# Substitutions in a minibinder for a Roadblock/LAMTOR2 domain

The surface covered by the binder had two parts: a helical face with exposed alanine, isoleucine and methionine, and neighbouring loops rich in acidic residues. It belonged to a Roadblock/LAMTOR2 domain-containing protein from Gammaproteobacteria. The binder was a helical protein of 63 residues.

Target sequence: MAENKVSVLTPKVIKLAAARELDKLMSVATGIESAVLTTEDGFEVAFKSTDETVDPSKLAAMASSLSAISNMSICETNLGTEYNSIIIESDKGYIVIMDIDNEAFPMILNVVASKNAVLGQILYHARAVVDAFNSKV

Starting binder: SKRERIRELIEEAEEAKRKADPGSFKGIFLSMLLRYAQKLVDKGMDDKAIRKLTSQLRIADRL

Co-folded model of the target and the binder:
């Protein structure tokens, strides 16, 4: 079964860098339960989680859909053509989504965190991941 | 040409929209997609329009 074509469509170097950035993110921020980097159309590039039963493909699809709708919403309301971040807060935690507008390899970062996370810390460290890929020079 | 590719992608999105129930989430998504793409084209952002149309049509196919 030809189950994974991501490495053909995604440069191997980018996938390794993505995995390293997610490892760093998971180690420096308290309360992060899962993180995925995805293509704009919702396919996993890298994934880390404290719970091995979490399905990264669902997180990837969610991130791409929310990202697309958020860009459209920003545009519909005349606030530009692109969002900076999405923050979803519930009683149990946060979802933080950020766009990585890299011309060579655009991606979306999706972070799921528990309520014991400090939102400002999550935003700071998530932004650092985004900046690592936008600062490719 | 980039404008020719954009026209092809818009046509694909319009066909998908015609097949979708107008009140369904997929139908609404495709309507928003077409308006967003037009705004990008109006702003002269052809490369981004191609990129966004391509990725968003793939999302719509899974809805």
């Amino acid at each position: 079964m030809a189950e994974n074509k991501v490495s053909v469509l995604t440069p191997k170097v980018i996938k390794l860098a993505a995995a390293r950035e997610l490892d760093k993110l998971m180690s420096v921020a308290t309360g992060i339960e899962s993180a995925v980097l995805t293509t704009e159309d919702g396919f996993e590039v890298a994934f880390k989680s404290t719970d091995e039963t979490v399905d990264p493909s669902k997180l990837a699809a969610m991130a791409s859909s929310l990202s697309a709708i958020s860009n459209m919403s920003i545009c519909e309301t005349n606030l530009g053509t692109e969002y900076n971040s999405i923050i979803i807060e519930s009683d149990k935690g946060y979802i933080v989504i950020m766009d990585i507008d890299n011309e060579a390899f655009p991606m979306i970062l999706n972070v799921v965190a528990s309520k014991n996370a400090v939102l400002g810390q999550i935003l700071y460290h998530a932004r650092a991941v985004v900046d690592a890929f936008n600062s490719k020079v | 040409s980039k404008r020719e590719r954009i026209r092809e992608l818009i046509e694909e999105a319009e066909e998908a929209k015609r097949k979708a129930d107008p009140g369904s989430f997929k139908g609404i998504f495709l309507s928003m997609l077409l308006r967003y793409a037009q705004k990008l084209v109006d702003k002269g952002m052809d490369d981004k329009a191609i990129r966004k149309l391509t990725s968003q049509l793939r999302i719509a196919d899974r809805l």

All structures were predicted, and all outcomes came from comparing modelled interfaces rather than from measurement. Each variant was made from the best binder so far, called the incumbent.

## 1. Positions 48 and 51

The first variant changed K to R at position 48 and R to N at position 51, both in binder helix 3. K48 had formed salt bridges with target E82 and D101, and R51 with target E40 and D101. Once these substitutions were introduced, predicted binding weakened. No reliable pose emerged, but losing the charge at 51 probably reduced attraction to the acidic loops.

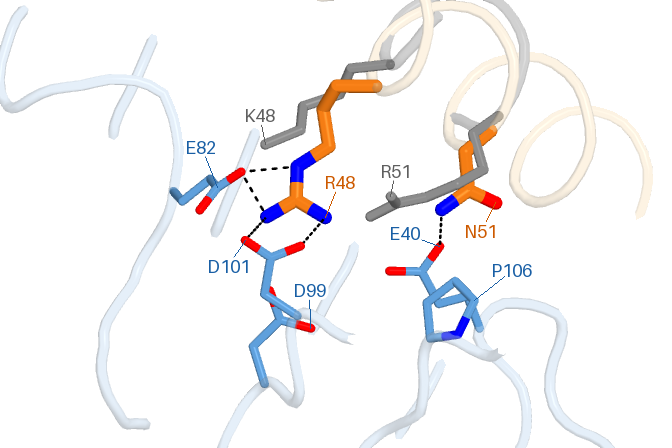
K to R at 48 and R to N at 51 near target E40, E82 and D101, with old side chains gray, new ones orange and target residues blue. Here and below, any dashes link polar atoms that lie close in one sampled model; only those that persist from model to model count as bonds in the text.

## 2. Positions 52 and 59

Helix 3 received K to H at position 52 and I to N at position 59. K52 had paired with target E40, while I59 had rested against target D41 and S64. If this pair went ahead, the prediction ran, the incumbent would remain the better binder. The variant's placement was uncertain; losing either charge or nonpolar packing could have been responsible.

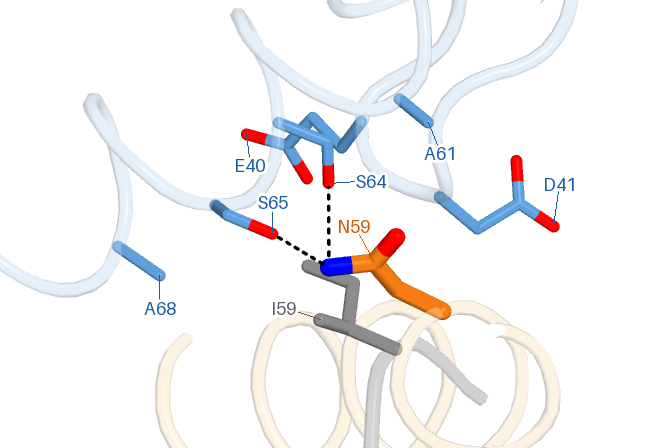
I to N at 59, with target D41, S64 and S65.

## 3. Positions 33 and 39

In helix 2, L to M at position 33 accompanied K to I at position 39. L33 had grazed target M72, and K39 had lain against target C75. The pair seemed to hurt modelled binding. With no dependable pose, contacts could not explain why.

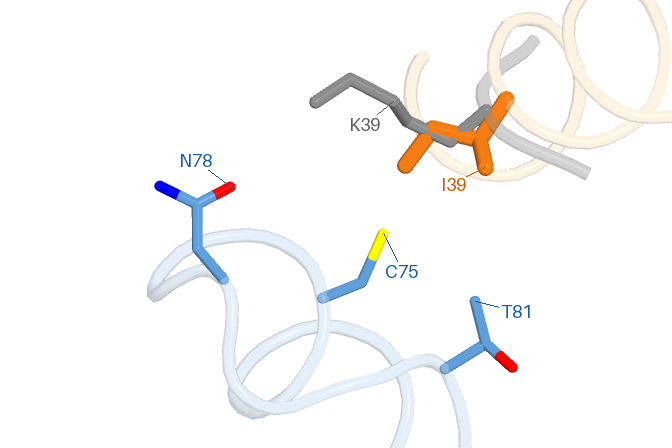
K to I at 39, overlaid on the incumbent's pose near target C75, N78 and T81.

## 4. Positions 35 and 59

This variant combined R to F at position 35 with I to R at position 59. R35, in helix 2, had formed a salt bridge with target E76; I59 had touched target D41 and S64. Once both were in place, the binder became weaker in the prediction. Its contacts were unresolved, although phenylalanine could not supply the salt bridge, and arginine may have fitted poorly in isoleucine's space.

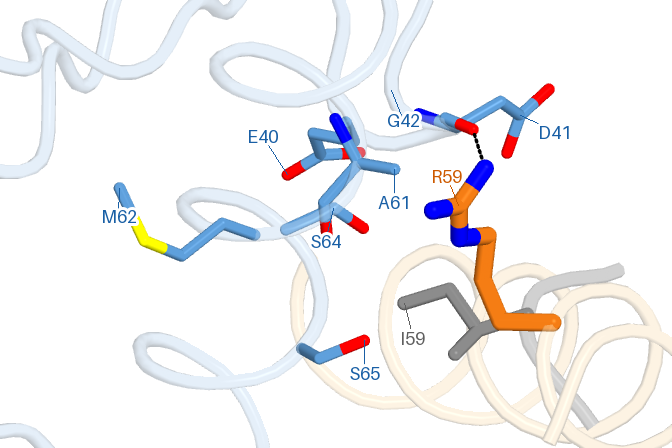
I to R at 59, with target E40, D41 and S64.

## 5. Positions 40 and 58

Next came L to G at position 40 and R to E at position 58. Binder L40 had contacted target T81, and R58 had paired with target D41. Were these adopted, the incumbent was expected to be the better binder. The variant could not be placed reliably. Glycine may have loosened helix 2, and glutamate may have repelled target D41.

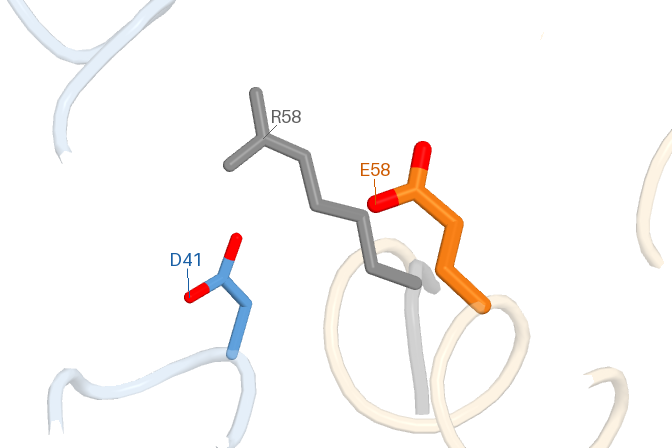
R to E at 58, beside target D41.

## 6. Positions 32 and 48

M to V at position 32 was paired with K to H at position 48. M32 had leaned on target M72, and K48 had bridged target E82 and D101. The computed verdict was that these changes appeared to harm binding. No trustworthy pose resulted; valine's shorter reach and histidine's usual lack of charge were both plausible causes.

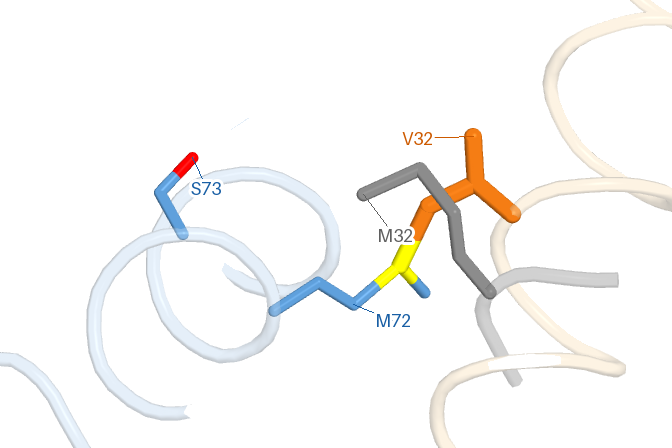
M to V at 32, with target M72 and S73.

## 7. Positions 36 and 43

Helix 2 received Y to H at position 36 and K to L at position 43. Y36 had covered target N71, M72, C75 and T81 and hydrogen-bonded to the backbone of T81, a residue that binder K43 also touched. With both introduced, predicted affinity fell. The new geometry was uncertain, but a smaller ring perhaps could not span tyrosine's contacts.

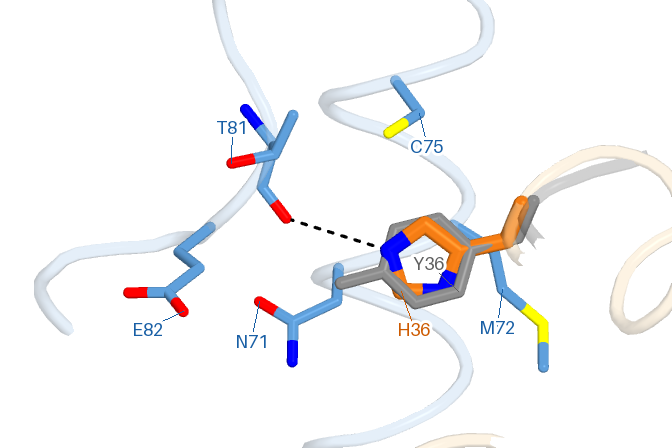
Y to H at 36, among target N71, M72, C75 and T81.

## 8. Positions 46 and 55

In helix 3, D to Y at position 46 joined S to A at position 55. D46 had made no persistent target contact, whereas S55 had sat against target E40 and D41. If these went ahead, the incumbent was predicted to be far outperformed, so both were carried forward.

Y46 likewise found no steady partner, and A55 kept serine's neighbours. Binder K52 gained a salt bridge with target D99, while Q56 lost contact with target M72. Alanine may have stabilised the helix, or removing aspartate may have eased repulsion from the acidic surface; neither substitution was tested alone.

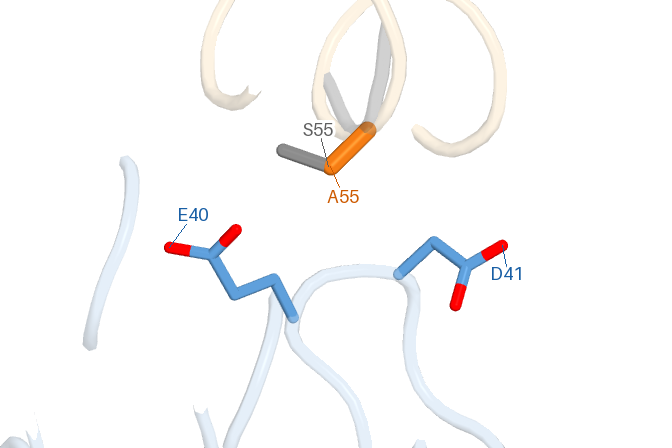
S to A at 55, with target E40 and D41.

## 9. Position 56

A single substitution, Q to F at position 56, replaced a helix 3 residue that had touched target A68. Once it was introduced, the design became a tighter predicted binder and the new incumbent.

F56 reached both A68 and M72 on the target, suggesting that an aromatic ring suited this nonpolar patch better than an amide. Binder R51 also gained packing against target E40, while K52 lost its bridge to target D99.

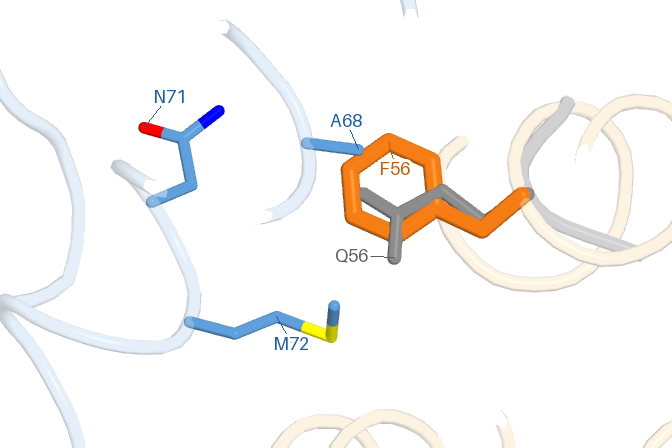
Q to F at 56, with target A68, N71 and M72.

## 10. Positions 29 and 51

F to I at position 29 came with R to E at position 51. F29, in helix 2, had covered target A68, I69 and M72; R51 had bridged target E40 and D101 and touched P106. Were this pair accepted, the incumbent would be by far the better predicted binder.

I29 retained only target I69, which binder F25 no longer touched, and E51 sat near the like-charged target E40. Reduced packing and repulsion probably both contributed.

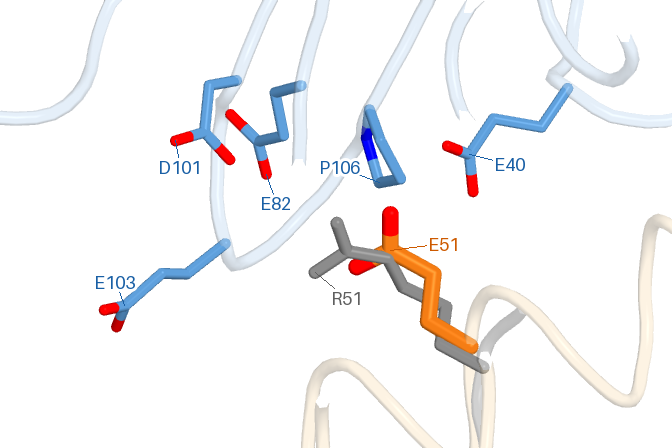
R to E at 51, among target E40, D101 and P106.

## 11. Positions 25 and 62

This variant carried F to Q at position 25 and R to T at position 62. F25 had contacted target I69, and R62 had hydrogen-bonded to the backbone of target D41. In the model, the pair seemed to impair binding. Neither replacement kept a lasting target contact, so either loss could have explained the result.

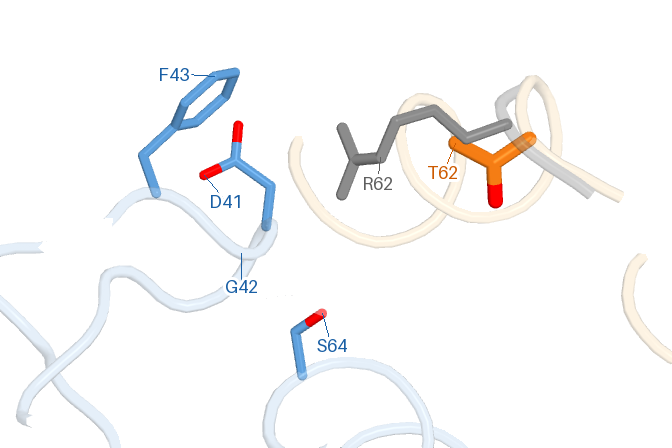
R to T at 62, with target D41, G42 and F43.

## 12. Positions 36 and 62

Y to I at position 36 accompanied R to K at position 62. The old residues had hydrogen-bonded to the target backbone at T81 and D41, respectively, with Y36 also lying across the helical face. Once both were replaced, predicted binding became much weaker. No credible pose emerged, but isoleucine's lack of a ring and hydroxyl offered one possible reason.

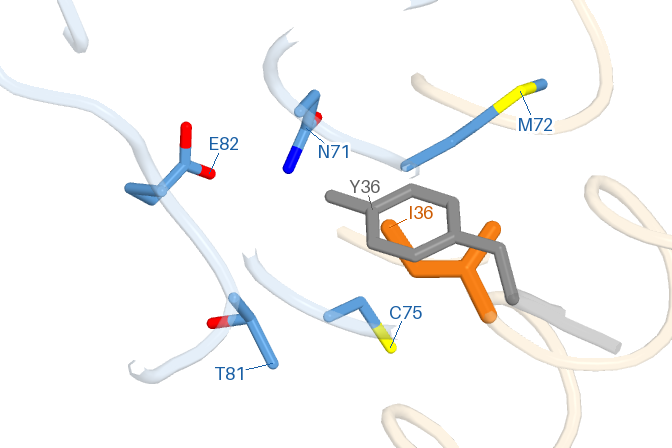
Y to I at 36, near target N71, M72, C75 and T81.

## 13. Positions 36 and 45

Y to V at position 36 was combined with M to S at position 45. Y36 had contacted target N71, M72, C75 and T81, while M45, in a binder loop, had only brushed T81. If these went ahead, the incumbent was expected to remain much the better binder. The pose was unresolved. Given methionine's marginal contact, losing tyrosine seemed the likelier cause, though it was not isolated.

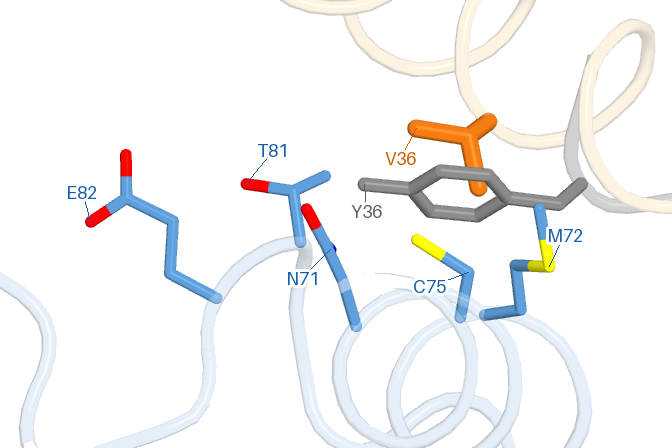
Y to V at 36, near target M72, C75 and T81.

## 14. Positions 39 and 56

K to R at position 39 joined F to Y at position 56. K39 had rested on target C75, and F56 on target A68 and M72. These substitutions seemed to help predicted binding, and the variant became the incumbent.

Both replacements kept that packing and added hydrogen bonds: R39 to the backbone of target C75, and Y56 to target N71. Either bond may have supplied the gain, despite binder A55 losing contact with target D41.

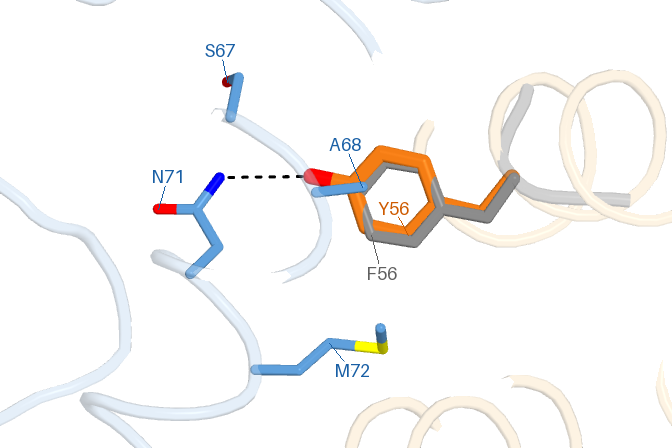
F to Y at 56, with target A68, N71 and M72.

## 15. Position 59

I to A at position 59 shortened a side chain that had lain against target D41 and S64. Once this was introduced, the binder became far weaker in the prediction. A59 only skimmed target S64, and binder R51 lost its packing against target E40. A new hydrogen bond from R62 to the backbone of target G42 apparently could not make up for isoleucine's bulk.

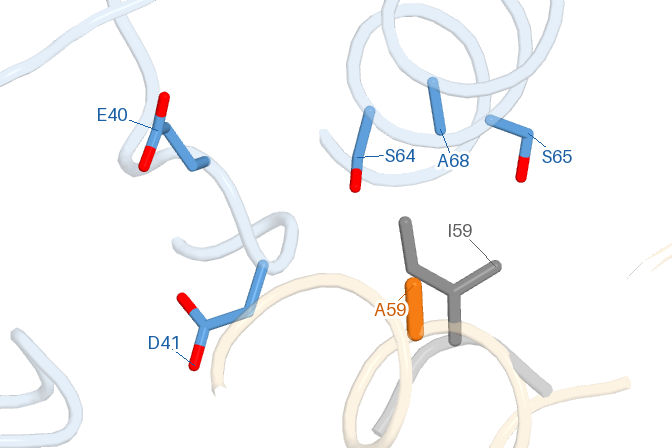
I to A at 59, with target D41, S64 and A68.

## 16. Positions 36 and 39

Helix 2 received Y to Q at position 36 and R to M at position 39. Y36 had covered target N71, M72 and C75, and the old residues had hydrogen-bonded to the target backbone at T81 and C75, respectively. Were both adopted, the incumbent was predicted to bind far better.

Q36 touched target M72 and C75, and M39 touched target C75 and T81, but both backbone bonds disappeared. Their loss, with reduced packing by binder R51 and R62, probably outweighed new contacts to target E76 and N78.

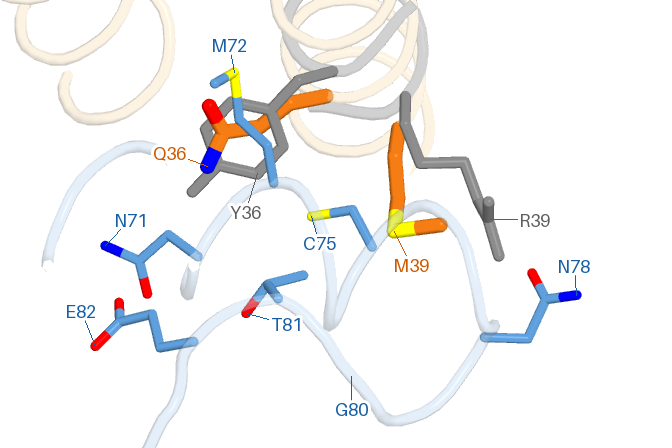
Y to Q at 36 and R to M at 39, among target N71, M72, C75 and T81.

## 17. Positions 42 and 43

D to E at position 42 accompanied K to E at position 43, both in helix 2. Binder D42 had lacked a steady target partner, and K43 had contacted target T81. The pair seemed not to matter for computed binding, and the incumbent stayed. Binder E42 still had no regular contact and E43 only grazed T81, suggesting a tolerant edge of the interface.

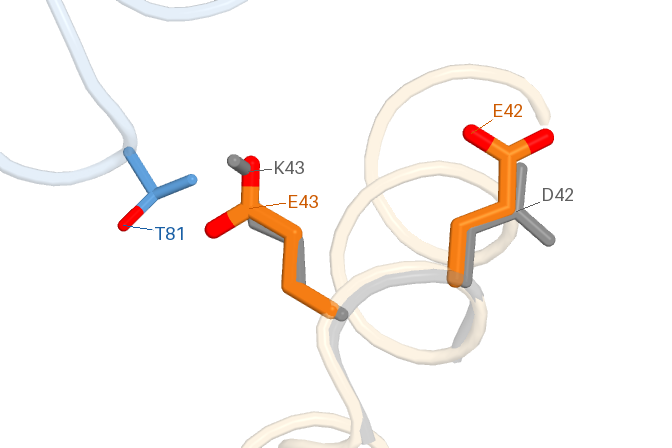
K to E at 43 and D to E at 42, with target T81.

## What the predictions favored

The best design was variant 14, predicted to bind far better than the start. It carried K to R at position 39, D to Y at position 46, S to A at position 55 and Q to Y at position 56.

Final binder: SKRERIRELIEEAEEAKRKADPGSFKGIFLSMLLRYAQRLVDKGMYDKAIRKLTAYLRIADRL

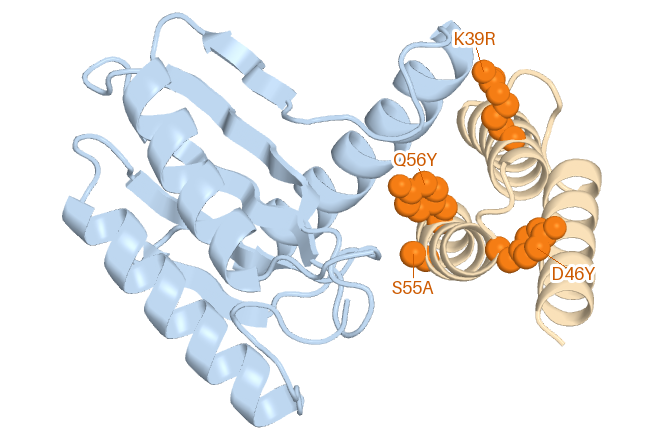
The final complex, with the target pale blue, the binder pale orange and side chains differing from the start as orange spheres.

Against the target's helical face, the predictions favored large nonpolar or aromatic binder residues: F25, F29, M32, Y36 and Y56. Hydrogen bonds from Y36, R39 and Y56 accompanied that packing, and R35 paired with target E76. Against the acidic loops, they favored positive side chains at binder positions 48, 51, 52, 58 and 62, with small alanine at 55 and isoleucine at 59.

The clearest evidence, from single substitutions, supported an aromatic ring at 56 and nonpolar bulk at 59. Paired substitutions argued less directly against replacing tyrosine at 36, removing the rings at 25 and 29, or neutralising or reversing the positive charges facing the target's acidic residues.